Interviewer: The target is gluconokinase from Marinagarivorans.

Target sequence: MPVFDTAALSVEPQQVDPQMTQPYLIISMGVSGSGKSTVAQMLSDKFKLPFLEADDFHSAENKAHMAEGKALTDEMREPWIASICEKIKSDGKSCVLAYSGLRRSHRQKFRELGFRTLFLYLNGSKELIAQRMSERAGHFMPVSLLDSQFASMDAPQDEPDMVLVSIDATVPEIVDSATKITSDFIAKH

Starting minibinder: MKSLAERAGYFDEAAFRAFLDMWFDFLANSDGDQSDEVKADIREMAEFLKEYKKLRDEEDRRRQ

Predicted structure:
Amino acid sequence: MPVFDTAALSVEPQQVDPQMTQPYLIISMGVSGSGKSTVAQMLSDKFKLPFLEADDFHSAENKAHMAEGKALTDEMREPWIASICEKIKSDGKSCVLAYSGLRRSHRQKFRELGFRTLFLYLNGSKELIAQRMSERAGHFMPVSLLDSQFASMDAPQDEPDMVLVSIDATVPEIVDSATKITSDFIAKH
Amino acid sequence: MKSLAERAGYFDEAAFRAFLDMWFDFLANSDGDQSDEVKADIREMAEFLKEYKKLRDEEDRRRQ
């Protein structure tokens, strides 16, 4: 009777490098009126991710300064951005952030948190944004302020984690586009 | 003043929140020492937010 002895032929276990599971940070960005908070909230709902609103992180001091009609200085912005970064790092979970992201140096601070970053730049003309703000209840942003925000936007430069999302579309179309980009990003690991 | 408040007519929290968010986005992310036109528009927006808050608080008292 033949005896099968497969123990001497046992296959060595395949060594599989464990894949690091890095949390991801999805940033919905753009000028005021671009819809960044709306898109961030909808991505948060679709992907079951915590939602953070950057404007909720201003100190009482920064709020008082801005209430006097004064722009923040870079010295004042640093603690504000640091507090957002601290929250993201402390929570340690993948999340969605609504943040204007106009300055490249400020975008870089979020890249230094050890998260996989995706910046969704909600891109549209100032005319389109002004029109949409007017339609929302007769409200519009003064032209000089909108011009100033566009002038403050640092163009993407060596930023492979930034994807432009045109807002010259319906809200469902914008959300579908953002959802597809986000899904592909998460899947690529 | 032919202000944003007169043209906008906002008397609810969503409208107030939208103006506040827009103003803080601008002031938080723009360089501060801008042209005289930008400074004047910033002051006009600040006056709008004061007037809007006043009107909202009066409306809230009337509803209670």
């Amino acid at each position: 009777m033949p005896v099968f002895d497969t123990a001497a032929l046992s296959v060595e276990p395949q060594q599989v490098d464990p894949q690091m599971t890095q949390p991801y940070l999805i940033i919905s960005m753009g000028v005021s009126g671009s819809g960044k908070s709306t898109v961030a909230q909808m991505l948060s709902d679709k992907f079951k991710l915590p939602f953070l609103e950057a404007d909720d992180f201003h100190s009482a001091e920064n709020k008082a300064h801005m209430a006097e009609g004064k722009a923040l200085t870079d010295e004042m912005r640093e603690p504000w951005i640091a507090s957002i970064c601290e929250k993201i790092k402390s929570d340690g979970k993948s999340c969605v952030l609504a943040y204007s992201g106009l300055r490249r140096s400020h975008r870089q601070k979020f890249r230094e948190l050890g998260f996989r970053t995706l910046f969704l730049y909600l891109n549209g003309s100032k005319e389109l944004i002004a029109q949409r703000m007017s339609e929302r209840a007769g409200h519009f942003m003064p032209v000089s302020l909108l011009d100033s925000q566009f002038a403050s936007m640092d163009a993407p430069q060596d930023e492979p984690d930034m994807v432009l999302v045109s807002i010259d579309a319906t809200v469902p179309e914008i959300v579908d586009s953002a959802t597809k980009i986000t899904s592909d990003f998460i899947a690529k690991h | 003043m032919k202000s944003l408040a007169e043209r906008a007519g906002y008397f609810d929290e969503a409208a107030f929140r939208a103006f506040l968010d827009m103003w803080f986005d601008f002031l938080a992310n723009s360089d501060g020492d801008q042209s005289d036109e930008v400074k004047a528009d910033i002051r006009e927006m600040a006056e709008f937010l004061k007037e809007y808050k006043k009107l909202r608080d009066e409306e809230d008292r009337r509803r209670q």

Every structure and outcome here is a computed prediction, and none comes from an experiment.

What does the binder mutation Ala18→Val do?

Designer: Predicted affinity stays about the same. On helix 2, alanine only grazes the target's Arg136. The larger valine rests against it, to no evident benefit.

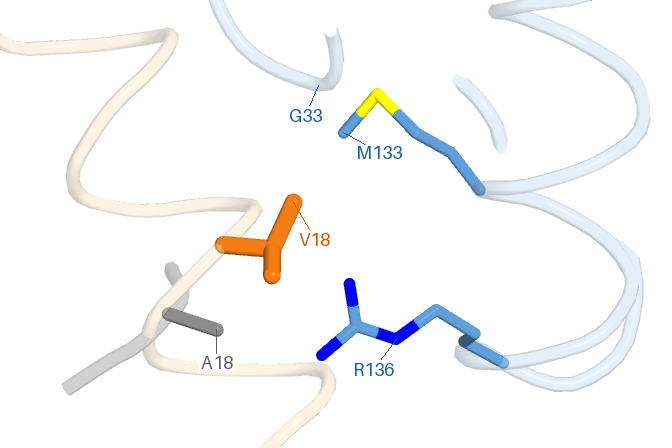
Ala18→Val with target Gly33, Met133 and Arg136, showing the old side chain in gray, the new in orange and target residues in blue. Throughout, dashed lines are the polar contacts of just the one model drawn; some don't hold up in repeat predictions, and the text doesn't count them.

Interviewer: What about Asp21→Lys, Met22→Asn, Leu27→Val and Ile42→Met together?

Designer: The modelled interaction is essentially unchanged. Lys21 gains salt bridges to target Glu53 and Asp55 and a hydrogen bond to Ser37. Asn22 adds a backbone hydrogen bond with target Ser32. Val27 keeps target Met66 but loses the Gly69–Leu72 loop, while Met42 on helix 3 spreads onto that loop's Lys70 and Ala71. Gains and losses may cancel.

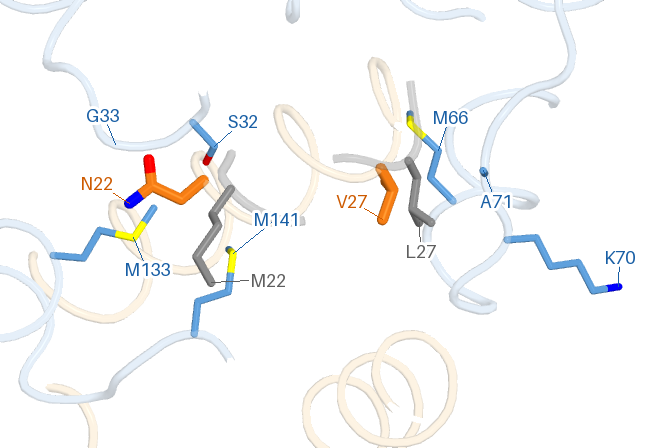
Leu27→Val and Met22→Asn with target Ser32, Met66, Lys70, Ala71 and Met133.

Interviewer: And Phe26→Ser?

Designer: It is expected neither to help nor to hurt. The helix 2 ring lies against target Leu145 and Gln149. Serine instead hydrogen-bonds to Leu145's backbone, and binder Met22 now meets Leu145, perhaps compensating.

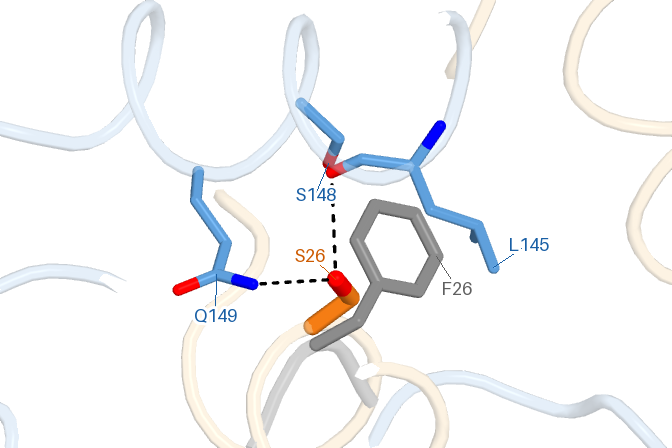
Phe26→Ser with target Leu145, Ser148 and Gln149.

Interviewer: Phe26→Tyr?

Designer: No real change in affinity is predicted. Tyrosine keeps the ring's contacts and also reaches target Ser148.

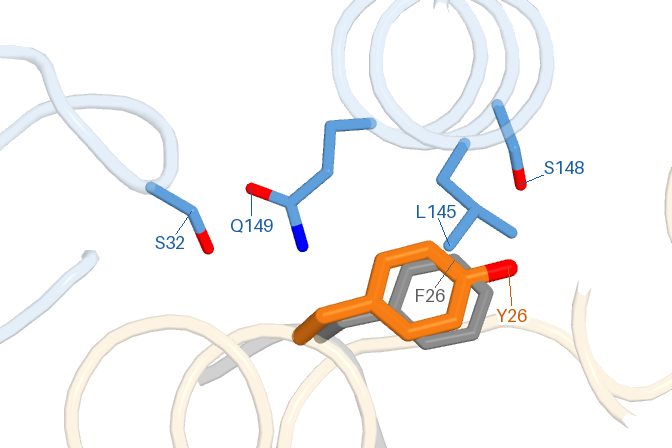
Phe26→Tyr with target Leu145, Ser148 and Gln149.

Interviewer: And Phe26→Leu?

Designer: The modelled interaction holds level. Leucine keeps target Leu145, trades Gln149 for Ser32 and Met133, and forms a backbone hydrogen bond with Ser32. This position apparently doesn't need a ring.

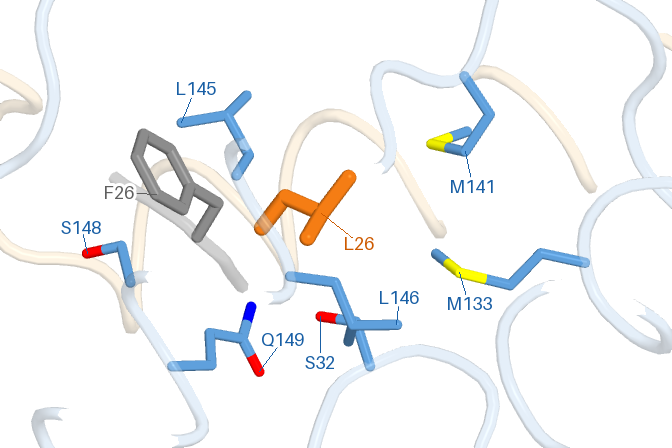
Phe26→Leu with target Ser32, Met133, Leu145 and Gln149.

Interviewer: What happens with Gln34→Trp?

Designer: It is expected to enhance affinity, and this mutant replaces the starting design as the incumbent. Glutamine, in the loop between binder helices 2 and 3, only skims target Ser148. Tryptophan lies against target Ala71, and its broad ring plausibly buries more nonpolar surface.

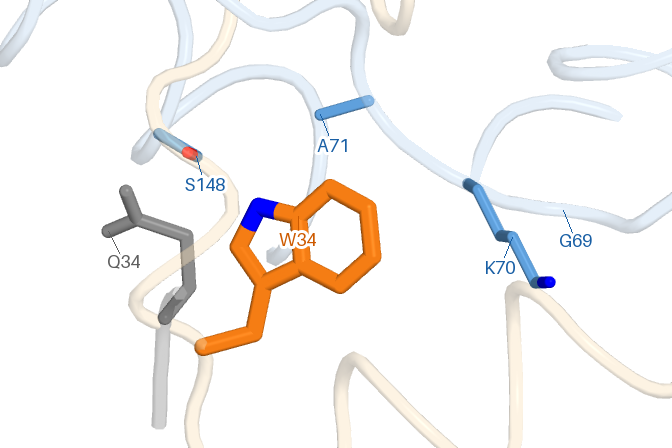
Gln34→Trp with target Gly69, Lys70, Ala71 and Ser148.

Interviewer: How does Ala5→Arg compare with that incumbent?

Designer: Predicted binding is much the same. Neither side chain makes a lasting target contact from helix 1, so the added charge seems to lack a partner.

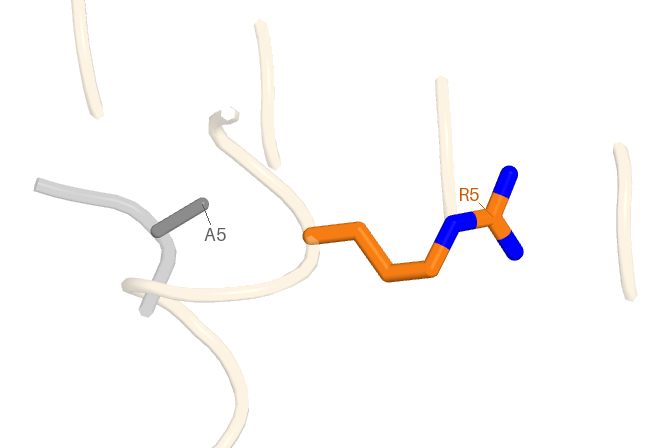
Ala5→Arg, with the old binder overlaid on the new pose and no target residue close enough to draw.

Interviewer: Arg7→Ala?

Designer: Little difference in affinity is expected. Here, too, neither helix 1 residue holds on to the target, though binder Met45 picks up target Met141.

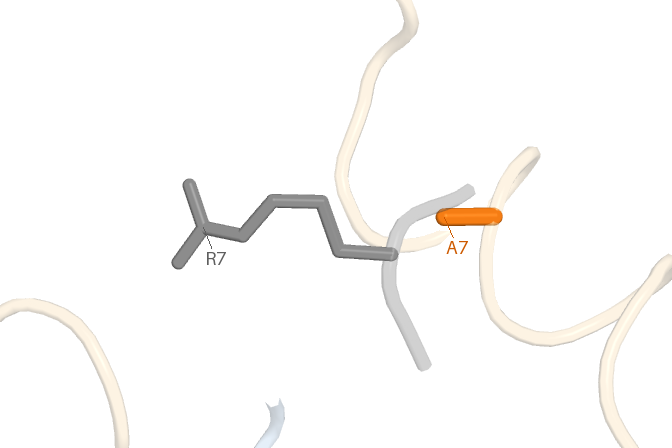
Arg7→Ala, with the old binder overlaid on the new pose and no target residue close enough to draw.

Interviewer: What of Ala18→Lys, Phe24→Trp, Asp25→Met and Leu27→Ala together?

Designer: They are expected to hurt badly, and the binder can no longer be placed reliably on the target. In the incumbent, Phe24 and Leu27 cover target Met66, while Asp25 hydrogen-bonds to target Ser32 and forms a salt bridge with Lys36. Methionine cannot make that bridge, and alanine offers far less surface than leucine. Still, no one of these helix 2 mutations can be singled out.

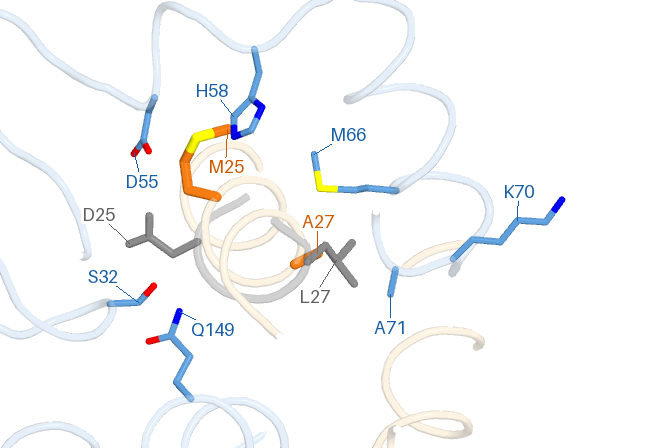
Asp25→Met and Leu27→Ala with target Ser32, Asp55, Met66, Lys70 and Ala71.

Interviewer: And Leu27→Gln alone?

Designer: The modelled interaction gets weaker. Glutamine keeps target Met66 and the backbone pairing with Leu72, and adds a hydrogen bond to Lys70's backbone, but loses the packing against Gly69 and Ala71. The patch probably prefers a nonpolar side chain. Valine lost those contacts without a net cost, but it is nonpolar and had Met42 covering the loop.

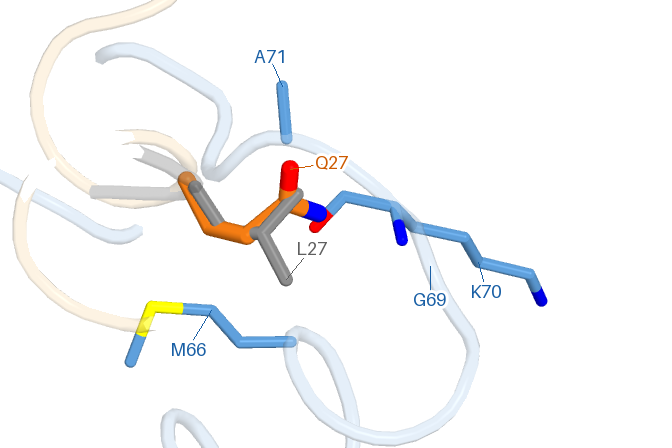
Leu27→Gln with target Met66, Gly69, Lys70 and Ala71.

Interviewer: How about Ala18→Val, Asp21→Lys, Met22→Asp and Val38→Thr?

Designer: This combination is expected to help, and all four mutations join Trp34 in the incumbent. Lys21 replaces an acid near target Asp55, forming salt bridges with it and Glu53 and a hydrogen bond to Ser37. Asp22 keeps methionine's contacts with target Met133 and Met141 and adds a salt bridge to Arg136. Val18 only grazes Arg136, and Thr38 on helix 3 loosens contact with target Ser144. Charge matching is a plausible explanation, but Lys21 made the same bonds in an earlier mutant with no net gain, and the credit can't be divided.

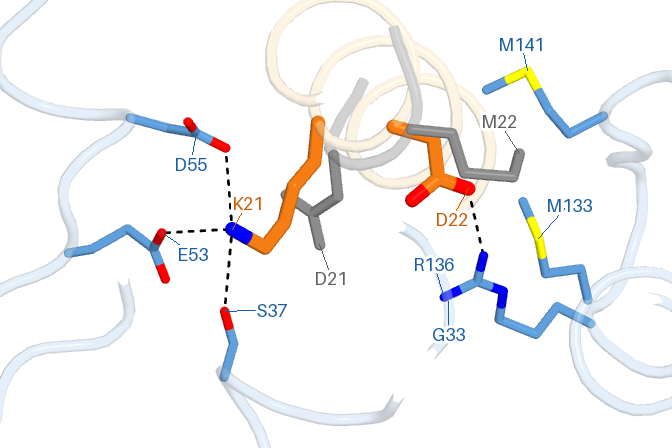
Met22→Asp and Asp21→Lys with target Ser37, Glu53, Asp55, Met133, Arg136 and Met141.

Interviewer: What do Ser30→Asp, Gly32→Val, Ile42→Met and Ala46→Met do together?

Designer: They are expected to reduce affinity sharply. In the binder's loop, Asp30 adds hydrogen bonds to target Ser148 and Ser152, while Val32, like glycine, makes scant contact. On helix 3, Met42 loses target Gly69 and Met46 settles against Glu68 and Gly69. Binder Trp23 loses its hold on target Met66 and Gly69, and Phe24 leaves target Lys63. Added bulk may displace helix 2, or the loop may need glycine's flexibility, but the cause isn't isolated.

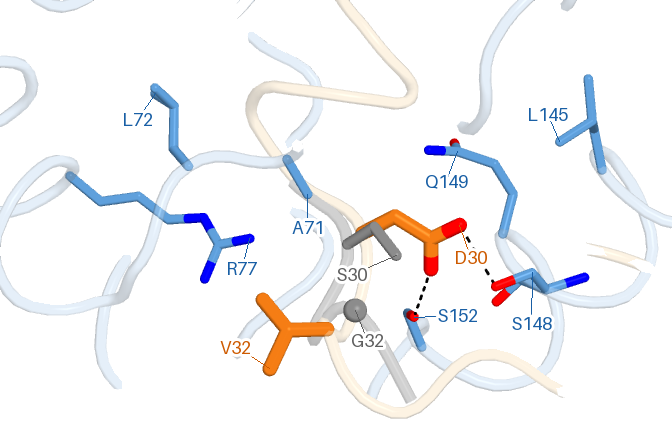
Ser30→Asp and Gly32→Val with target Ala71, Leu72, Arg77, Ser148 and Ser152.

Interviewer: Phe11→Ile?

Designer: Predicted affinity hardly moves. In the loop after helix 1, isoleucine meets target Phe140 where phenylalanine had no persistent partner, apparently adding little.

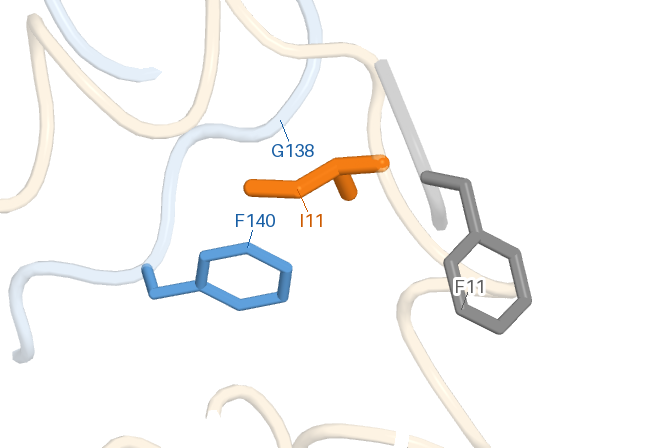
Phe11→Ile with target Gly138 and Phe140, the old binder overlaid on the new pose.

Interviewer: And Ala28→Tyr?

Designer: The modelled interaction gets much weaker. Alanine on helix 2 nestles against target Leu72 and Trp80. Tyrosine keeps the backbone hydrogen bond to target Arg77 but lies against Asp55, His58 and Met66 instead. Neighbouring binder Leu27 loses target Lys70, Ala71 and its backbone pairing with Leu72. The ring is probably too large for alanine's niche.

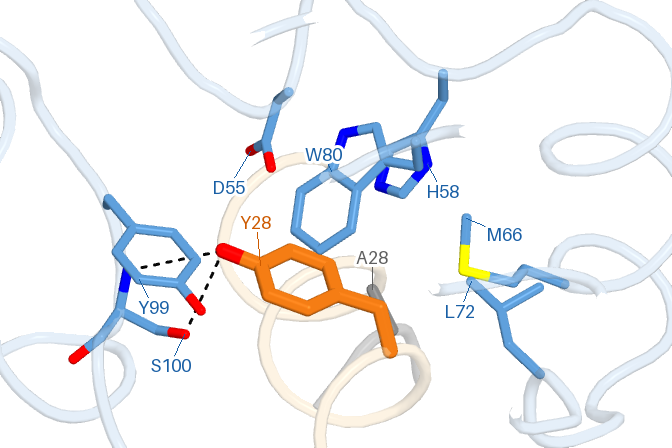
Ala28→Tyr with target Asp55, His58, Met66, Leu72 and Trp80.

Interviewer: What does Phe26→Tyr do in the present incumbent?

Designer: Again, no appreciable change in affinity is expected. Tyrosine keeps target Leu145 and Gln149 and swaps packing against Ser148 for a hydrogen bond, seemingly an even exchange.

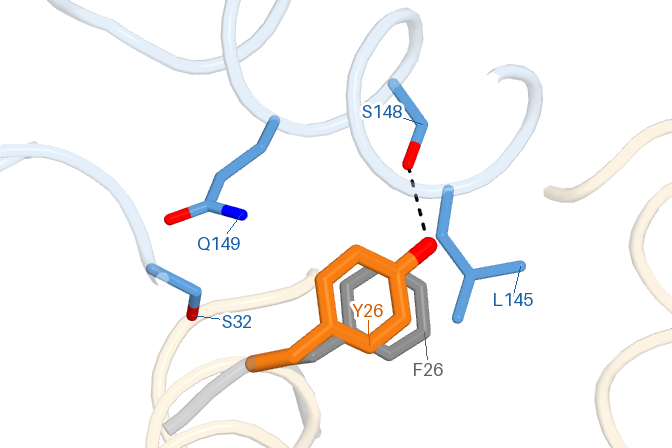
Phe26→Tyr with target Leu145, Ser148 and Gln149.

Interviewer: Trp23→Phe?

Designer: The modelled interaction gets stronger, making this mutant the incumbent. Tryptophan on helix 2 hydrogen-bonds to target Met66's backbone and rests on Gly69, whereas phenylalanine only brushes them. Binder Asp22 gains packing and a backbone hydrogen bond with target Ser32, and Phe24 gains target Ala67, although binder Trp34 and Met45 each lose a contact. The smaller ring may let the helix seat better, since its own contacts don't explain the result.

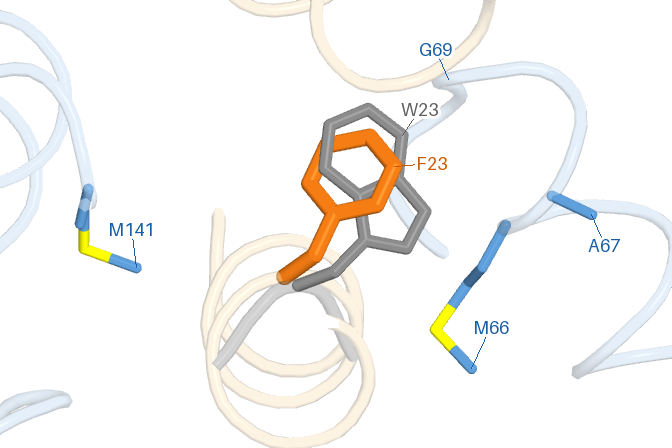
Trp23→Phe with target Met66, Ala67, Gly69 and Met141.

Interviewer: And Leu4→Thr?

Designer: Predicted binding stays about level. Leucine on helix 1 only skims target Phe140, and threonine has no lasting contact, so there seems little to lose.

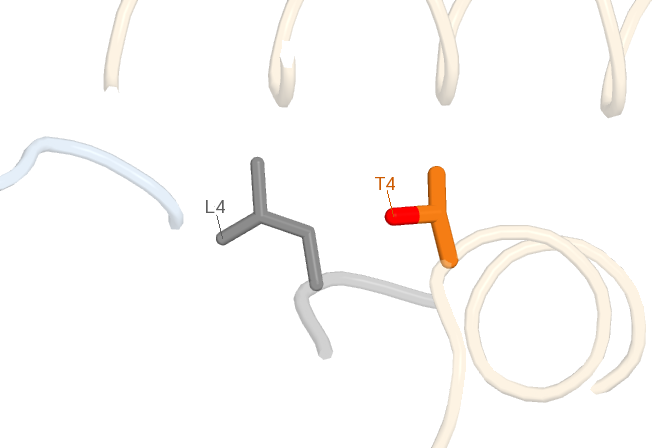
Leu4→Thr, with the old binder overlaid on the new pose and no target residue close enough to draw.

Interviewer: Which design comes out best overall?

Designer: The incumbent carrying Ala18→Val, Asp21→Lys, Met22→Asp, Trp23→Phe, Gln34→Trp and Val38→Thr. It is predicted to bind far more strongly than the start, with a confidently modelled interface.

Final sequence: MKSLAERAGYFDEAAFRVFLKDFFDFLANSDGDWSDETKADIREMAEFLKEYKKLRDEEDRRRQ

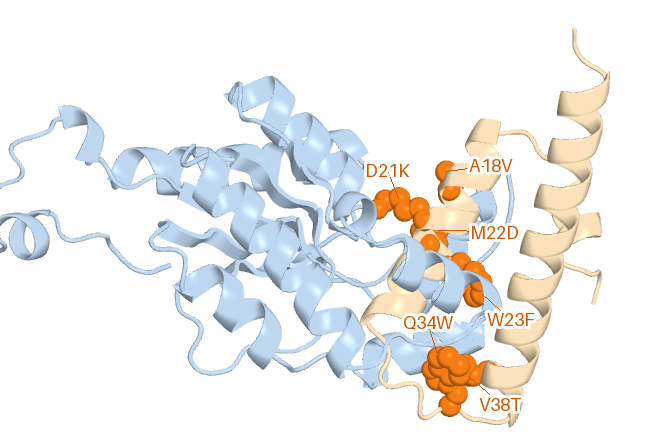
The whole final complex, with the target pale blue, the binder pale orange and side chains that differ from the start as orange spheres.

Interviewer: What does this target want from a binder?

Designer: The predictions favor an interface carried by helix 2, with nonpolar Phe24 and Leu27 over target Met66, and a small Ala28 against target Leu72 and Trp80. Phenylalanine is preferred to tryptophan at binder position 23, while tryptophan suits position 34, beside target Ala71.

They also favor a design with matched charges, though these were never varied singly: binder Lys21 faces target Glu53 and Asp55, binder Asp22 faces Arg136, and binder Asp25 faces Lys36. Helix 3 adds nonpolar support, with Ile42 and Met45 against target Leu145. Binder position 26 and the sites tried on helix 1 are tolerant.

The predictions argue against a large ring at binder position 28, polar glutamine at 27, changing 18, 24, 25 and 27 together as tried here, and enlarging 30, 32 and 46 alongside Met42. New contacts appear to be worth little when they unsettle helix 2.